# A nanobody against L-rhamnose mutarotase

A phenylalanine in a loop of clostridial L-rhamnose mutarotase is the landmark of this binding site, with a proline beside it and a helical surface of charged and nonpolar residues nearby. The binder is a nanobody whose three variable loops, CDR1, CDR2 and CDR3, all reach the site. Nothing here is measured: structures and outcomes alike are computational predictions.

Target sequence: MKKYCIVNEIKPERFEEYVNAHLHPWDELLECLKAAGTKEEYIFMLGNKALVFVECEDMKTYTEKFGKSEVGKKWLEYVADFIEESPFADASGKARDDVNGLRKVFDLNQQLAGKFEEN

Starting nanobody: EVQLVESGGRLVRTGGSLRLSCAASGRTFSDFYMGWFRQAPGKEREVVAAITLSGSNTWHADFVKGRFTISRDNAKNTVYLQMNSLKPEDTAVYYCAAFDFFNFVYIEIYWGQGTQVTVSS

Backbone model:
């Protein structure tokens, strides 16, 4: 299992809509996330930034099982309107570094096991 | 894999209009965010516009806002760029791009071959 922390910048004028969408999510979203193998997911707000913590097998599997699902696509289209950031890669065709999430620098259980991984 | 083929680039006069098309094949087109990029001689490739899977949301670079419009037709596996009020500085090779993109992870970006747009003064 890998642990990611992803930062989304929320449009200031859509902040309350973003928060309310996640306080009152679709039942089918919750079912889809569990069926996709999501172990844990949390969202914390820091100003207009949403800090999304996801524990899953890896981001590729999460993308294939949730992101490309019918429910996942509908949810992501719905919330995309609240998000300030461009979904684009840089001009060289690489994913933006911040789209893979924040750098993990400590993981208690991985340290105890002697095999710390930054993601 | 997905393959992308741009068409519609040509020579136009300042103030003219042009519509670029990009036909996709190979994988399910509605699984991709789509975008248009451009590269002028001696400059880096830059994003022009992008569109979500369903077409419900679009983004346009500030330098083209009000002049260019991205759209898509998922039934035809095609993304478009309508270019109005063209200026000489819009002269560039325009590239279509498909993003294997989910929640800020790009697994792969697929590029077309490019189509030349030249705007004469």

Residues are numbered sequentially along each chain, without an antibody numbering scheme. At the start, binder Ala50, Phe99 and Tyr106 gather around that phenylalanine, target Phe88. CDR2 hydrogen-bonds to target Glu77, while binder Asp31 and Asp100 form salt bridges with target Lys73 and Lys68, respectively. Each mutant is made from the running best and compared with it, and every substitution is in the binder.

## The helical surface and its neighbouring loop

Problem: What does L53F in CDR2 do to predicted affinity?

Solution: Predicted affinity is higher, and L53F is carried forward. Binder Leu53 rests against target Lys73, whereas Phe53 keeps that contact and also reaches target Leu76. The broader ring probably spans the lysine's hydrocarbon stem and the adjacent leucine more fully.

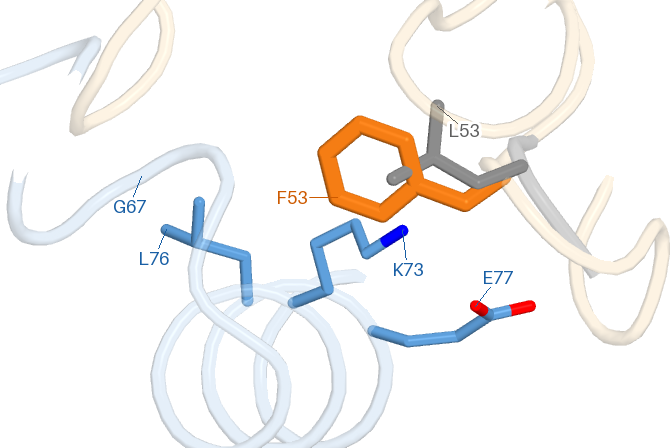
L53F is shown near target Lys73, Leu76 and Glu77, with the old side chain gray, the new one orange and target residues blue. In every panel, a dashed line is a polar contact in that particular model; the text goes by what most predictions agree on, which may be fewer bonds.

Problem: How does Y33R + S56Y, spanning CDR1 and CDR2, rank?

Solution: It ranks far lower and is dropped. In the running best, binder Tyr33 hydrogen-bonds to the backbone of target Leu76 and lies against target Pro87, while binder Ser56 hydrogen-bonds to target Glu77. The mutant cannot be placed reliably, so its contacts are unknown. Arginine may suit the proline surface poorly, or tyrosine may crowd the glutamate.

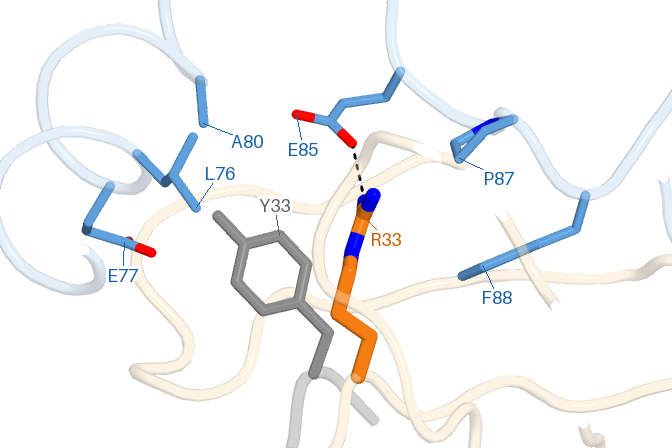
Y33R is shown with target Leu76, Glu77, Pro87 and Phe88.

Problem: What follows from F53Q + W59M + Y106K?

Solution: The combination is predicted to impair binding, so the running best stands. It removes the binder's rings at position 53, against target Lys73 and Leu76; at 59, against target Ser86 and Pro87; and at 106, against target Pro87, Phe88, Arg96 and Val99. Lost packing is a plausible cause, but the new binding geometry is uncertain and no single substitution can be blamed.

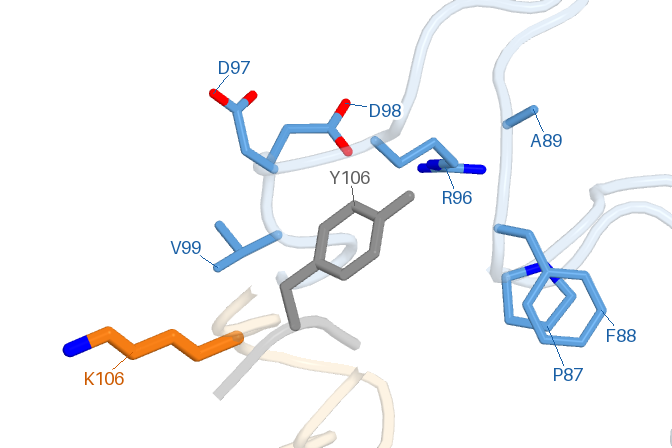
Y106K appears beside target Pro87, Phe88, Arg96 and Val99.

Problem: Where does D31N + Y106S rank?

Solution: It ranks about level and is not kept. Binder Asn31 still touches target Lys68 and replaces the salt bridge to target Lys73 with a hydrogen bond. Binder Ser106 gives up the tyrosine's packing but bonds backbone to backbone with target Val99, and binder Phe102 loses target Phe66. Unless the effects offset each other, neither the charge at 31 nor the ring at 106 seems essential.

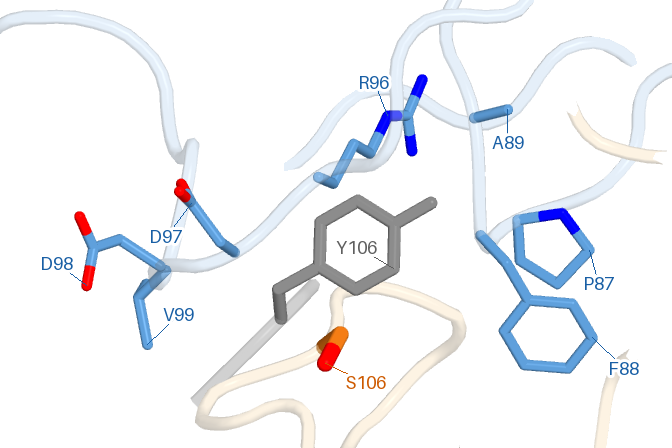
Y106S is drawn with target Pro87, Phe88, Arg96 and Val99.

Problem: How does the CDR1 pair D31Y + G35V fare?

Solution: It is far inferior by the score and is set aside. Tyrosine cannot keep binder Asp31's salt bridge with target Lys73. Binder Gly35 has no consistent contact with the target, so valine there might act by disturbing the nanobody's own packing. With no dependable model of the complex, both explanations are tentative.

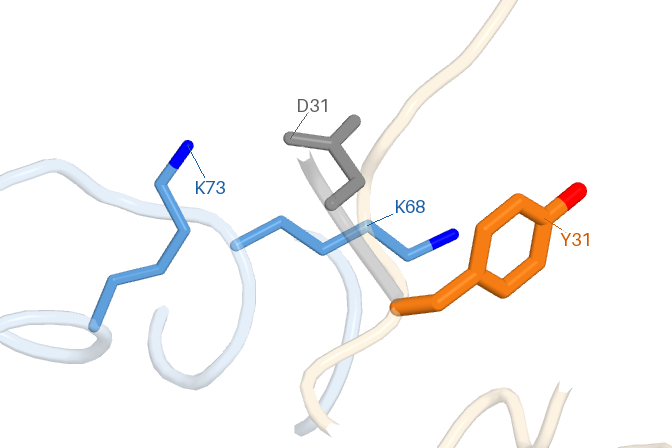
D31Y is laid onto the earlier design's pose beside target Lys68 and Lys73.

## The strands and the charged rim

Problem: What is the predicted effect of Y33F + N103L?

Solution: The pair is predicted to improve binding and joins the running best. Binder Phe33 loses the hydrogen bond to target Leu76 but touches target Phe88 as well as Pro87. In CDR3, where the backbone of Asn103 bonds to target Asn8, Leu103 packs against target Ile6, in a strand, and Tyr62. Binder Glu44 loses its salt bridge to target Lys94, and binder Phe102 leaves target Phe66. The added nonpolar contact probably outweighs these losses, though the credit cannot be divided.

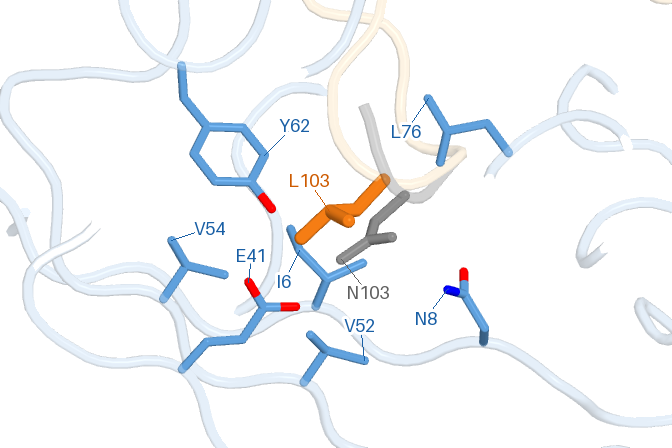
N103L is shown among target Ile6, Asn8 and Tyr62.

Problem: Does D100E in CDR3 alter predicted affinity?

Solution: Predicted affinity is essentially unchanged, and binder Asp100 stays. Either acid pairs with target Lys68 while sitting near the like charge of target Glu64. The longer glutamate adds packing against the lysine. Elsewhere, binder Glu44 regains its bridge to target Lys94, and target Glu77 gains packing from binder Thr52 but loses binder Ser56, so the changes may cancel.

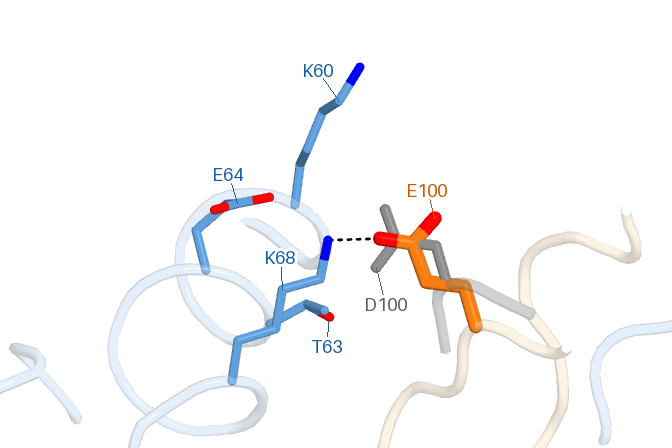
D100E appears with target Glu64 and Lys68.

Problem: How does S30R + S54I compare with the running best?

Solution: The two are comparable by the score, so neither substitution is retained. Binder Ser30 only grazes target Lys73; Arg30 forms a salt bridge with target Glu70 but brings positive charge near that lysine. Binder Ile54 trades serine's side-chain hydrogen bond to target Glu77 for packing and keeps the backbone bond, while binder Gly55 adds its own. Each position seems to pay for what it gains.

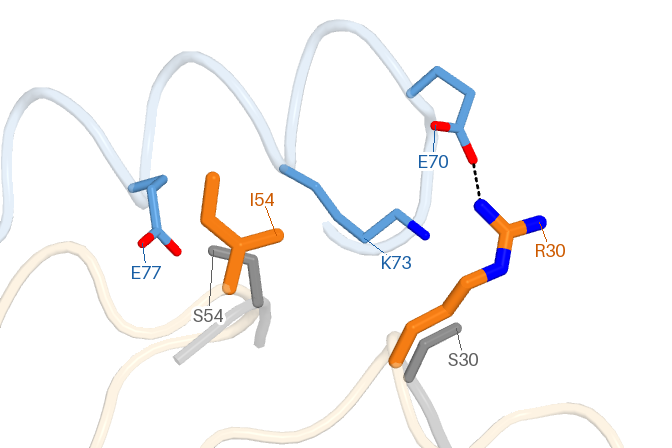
S30R + S54I is drawn with target Glu70, Lys73 and Glu77.

Problem: What happens with S54K + F102K?

Solution: Predicted affinity is much lower, and the mutant is discarded. Binder Lys54 meets target Glu77 much as isoleucine does. Binder Phe102, however, nestles among target Tyr4, Ile6, Val54, Met59 and Tyr62, whereas Lys102 touches only target Thr63. Links from binder Arg27, Asn57 and Leu103 to target Glu64, Asp81 and Ile6, respectively, are also lost. Offering a charge to a hydrophobic pocket is the likelier cause, although F102K is not tested alone.

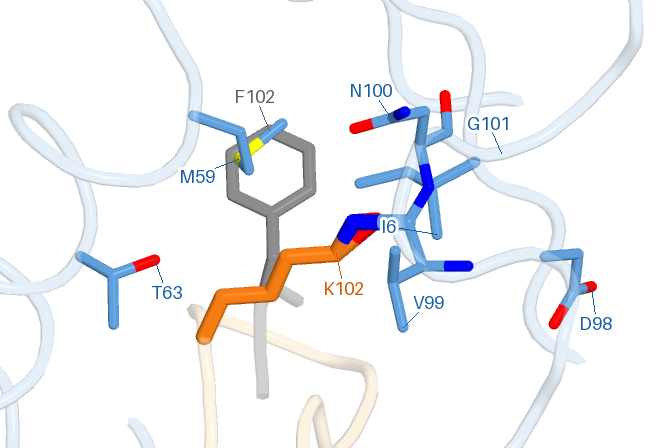
F102K is shown near target Ile6, Met59 and Thr63.

## CDR1 and CDR2 along the helices

Problem: Where does the CDR2 pair F53R + W59N rank?

Solution: It ranks far lower, leaving the running best unchanged. Binder Phe53 covers target Lys73 and Leu76, and binder Trp59 covers target Ala80, Ser86 and Pro87. No trustworthy arrangement emerges for the mutant, but a charged arginine and a small polar asparagine are presumably poor replacements for these broad rings.

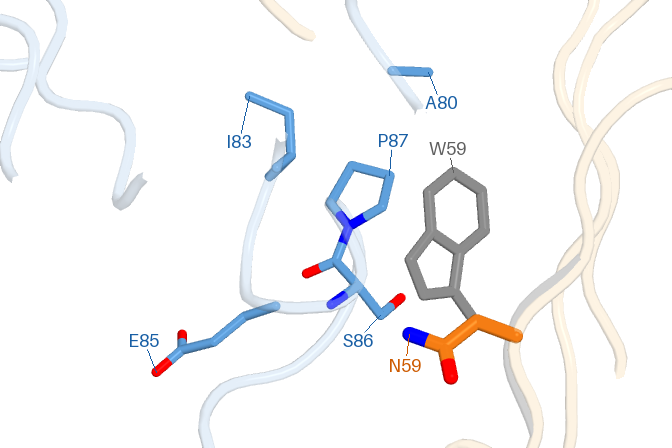
W59N is laid onto the earlier design's pose near target Ala80, Ser86 and Pro87.

Problem: What does F53E do by itself?

Solution: It is predicted to impair binding severely and is not kept. Glutamate might seem a natural partner for target Lys73, yet the mutant has no well-defined placement. The position appears to need nonpolar contact with that lysine's stem and target Leu76. This fits phenylalanine's lead over leucine and the lower ranks of the mutants carrying glutamine or arginine here.

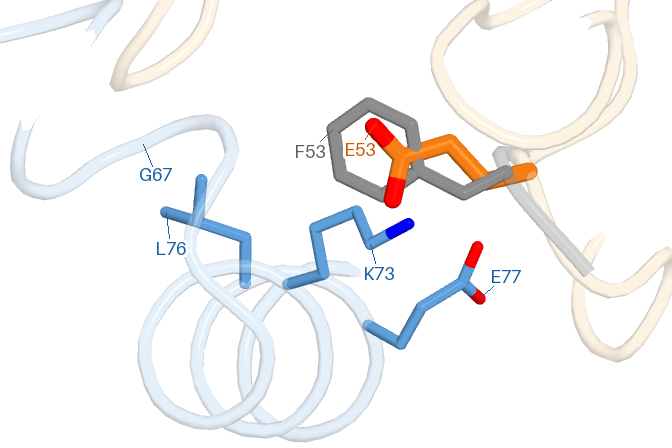
F53E appears beside target Lys73, Leu76 and Glu77.

Problem: How does D31Y fare alone?

Solution: It is inferior by the score, so binder Asp31 remains. Tyr31 leans on target Lys73 but loses the salt bridge and the contact with target Lys68, while binder Phe33 shifts from target Pro87 to Ala80. Since asparagine is tolerated in an earlier pair, a compact polar partner for the lysine may be what matters. The steeper fall of D31Y + G35V suggests a further cost from valine, though the backgrounds differ.

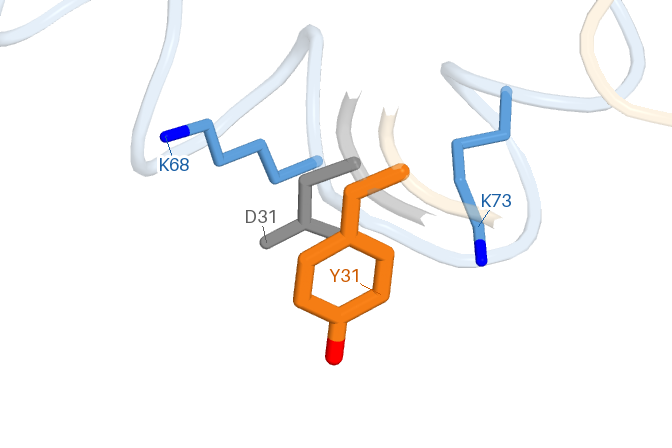
D31Y is shown with target Lys68 and Lys73.

Problem: What is the effect of N57T in CDR2?

Solution: The mutant ranks higher and becomes the running best. Binder Thr57 preserves asparagine's hydrogen bonding and packing with target Asp81 and adds contact with target Ala80. Binder Gly55 gains a backbone bond to target Glu77, and binder Trp59 bonds to the backbone of target Ile83 and touches target Glu85. Threonine's hydroxyl and methyl groups plausibly match this mixed surface and help seat the loop.

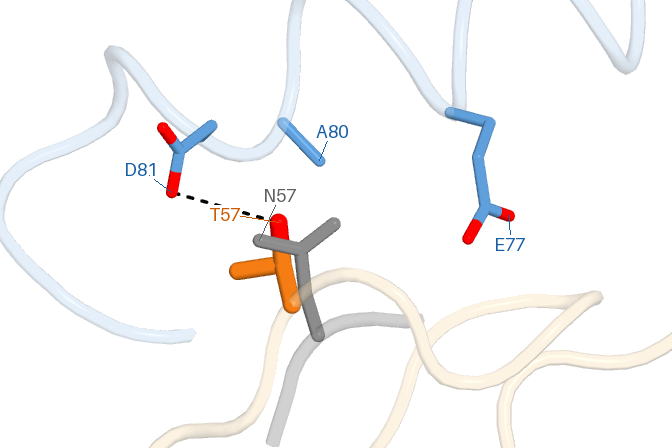
N57T is drawn with target Glu77, Ala80 and Asp81.

## CDR3 between the pocket and the loop

Problem: How does S54V + Y106P compare?

Solution: It is superior by the score, and both substitutions are carried forward. Binder Val54 exchanges a side-chain hydrogen bond to target Glu77 for packing and retains the backbone bond. Binder Tyr106 lies against target Phe88 and Arg96, whereas Pro106 only brushes target Pro87 and Val99. These local contacts do not explain the gain. Proline may instead shape CDR3 favorably, as binder Leu103 newly reaches target Val52 and binder Phe104 reaches target Ile83, but neither substitution is isolated.

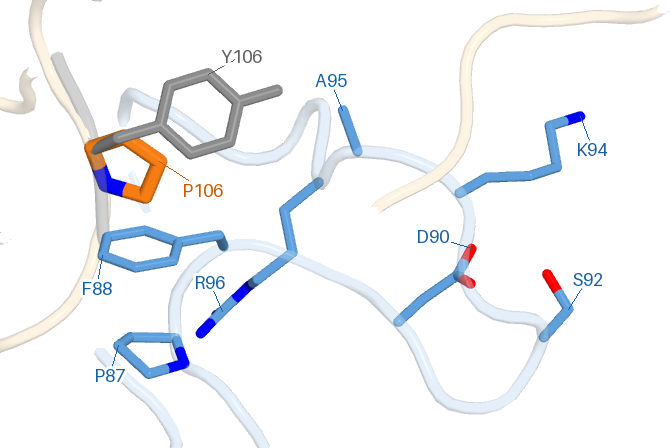
Y106P appears near target Pro87, Phe88 and Arg96.

Problem: Does I107V in CDR3 change the ranking?

Solution: The ranking is about the same, and binder Ile107 stays. The shorter valine keeps target Met59 and loses target Thr63, which suggests that the latter contact contributes little.

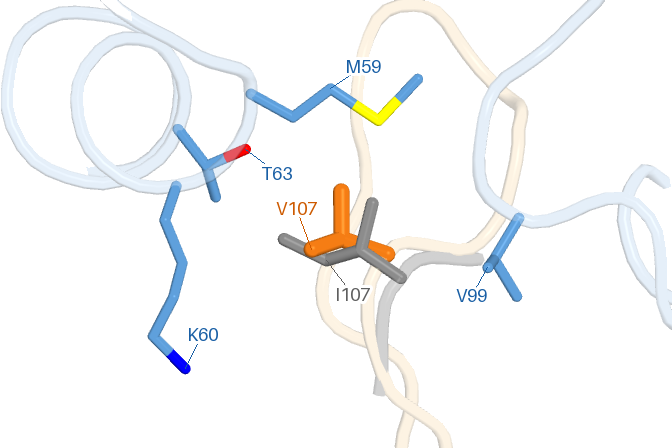
I107V is shown beside target Met59 and Thr63.

Problem: What does F99L + F102M + V105H do in CDR3?

Solution: Predicted affinity is higher, and all three are kept. Binder Leu99 holds on to target Phe88 and adds Pro87. Binder Met102 retains the phenylalanine's pocket contacts except target Val54, consistent with a need for nonpolar bulk. Binder His105 keeps target Ile6, exchanges target Val99 for Met59, Asp98 and Gly101, and hydrogen-bonds to target Arg96 and the backbones of Asp98 and Gly101.

Elsewhere, target Phe88 gains binder Ala97 and Ile109 but loses binder Phe33. Binder Phe101 reaches target Leu76, while binder Leu103 and Phe104 lose target Val52 and Asn8, respectively. Histidine's polar network is an appealing explanation, but the result belongs to the combination.

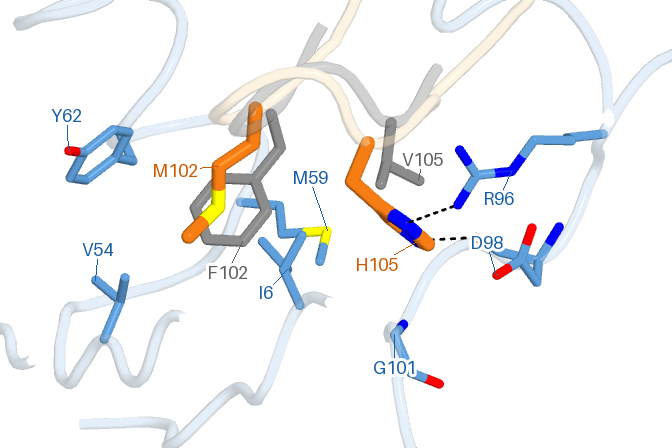
F102M + V105H is drawn with target Ile6, Met59, Tyr62, Arg96, Asp98 and Gly101.

## The whole interface

The overall best carries Y33F + L53F + S54V + N57T + F99L + F102M + N103L + V105H + Y106P. It ranks far higher than the start, and its interface is predicted with confidence.

Final nanobody: EVQLVESGGRLVRTGGSLRLSCAASGRTFSDFFMGWFRQAPGKEREVVAAITFVGSTTWHADFVKGRFTISRDNAKNTVYLQMNSLKPEDTAVYYCAALDFMLFHPIEIYWGQGTQVTVSS

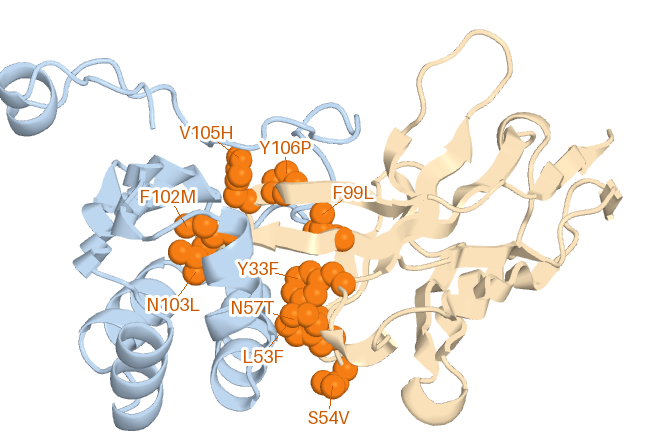
The whole final complex shows the target in pale blue, the binder in pale orange and side chains that differ from the start as orange spheres.

The predictions favor nonpolar anchors in three areas. Binder position 53 prefers phenylalanine against target Lys73 and Leu76. Binder Met102 and Leu103 suit the pocket around target Ile6, Met59 and Tyr62. Binder Phe33, Trp59, Leu99 and Phe104, helped by framework Phe37, cover the surface around target Pro87 and Phe88.

Around these anchors, they favor well-placed polar groups: aspartate or perhaps asparagine at binder position 31 for target Lys73, the CDR2 backbone for target Glu77, threonine at 57 for target Asp81, and an acid at 100 for target Lys68. Binder His105 and Pro106 are favored within their combinations, while positions 54 and 107 allow some variety. The predictions argue most directly against glutamate at 53 and tyrosine at 31. On the evidence of combined substitutions, they also discourage charge at 33 or 102, added bulk at 35 or 56, and the loss of binder Trp59.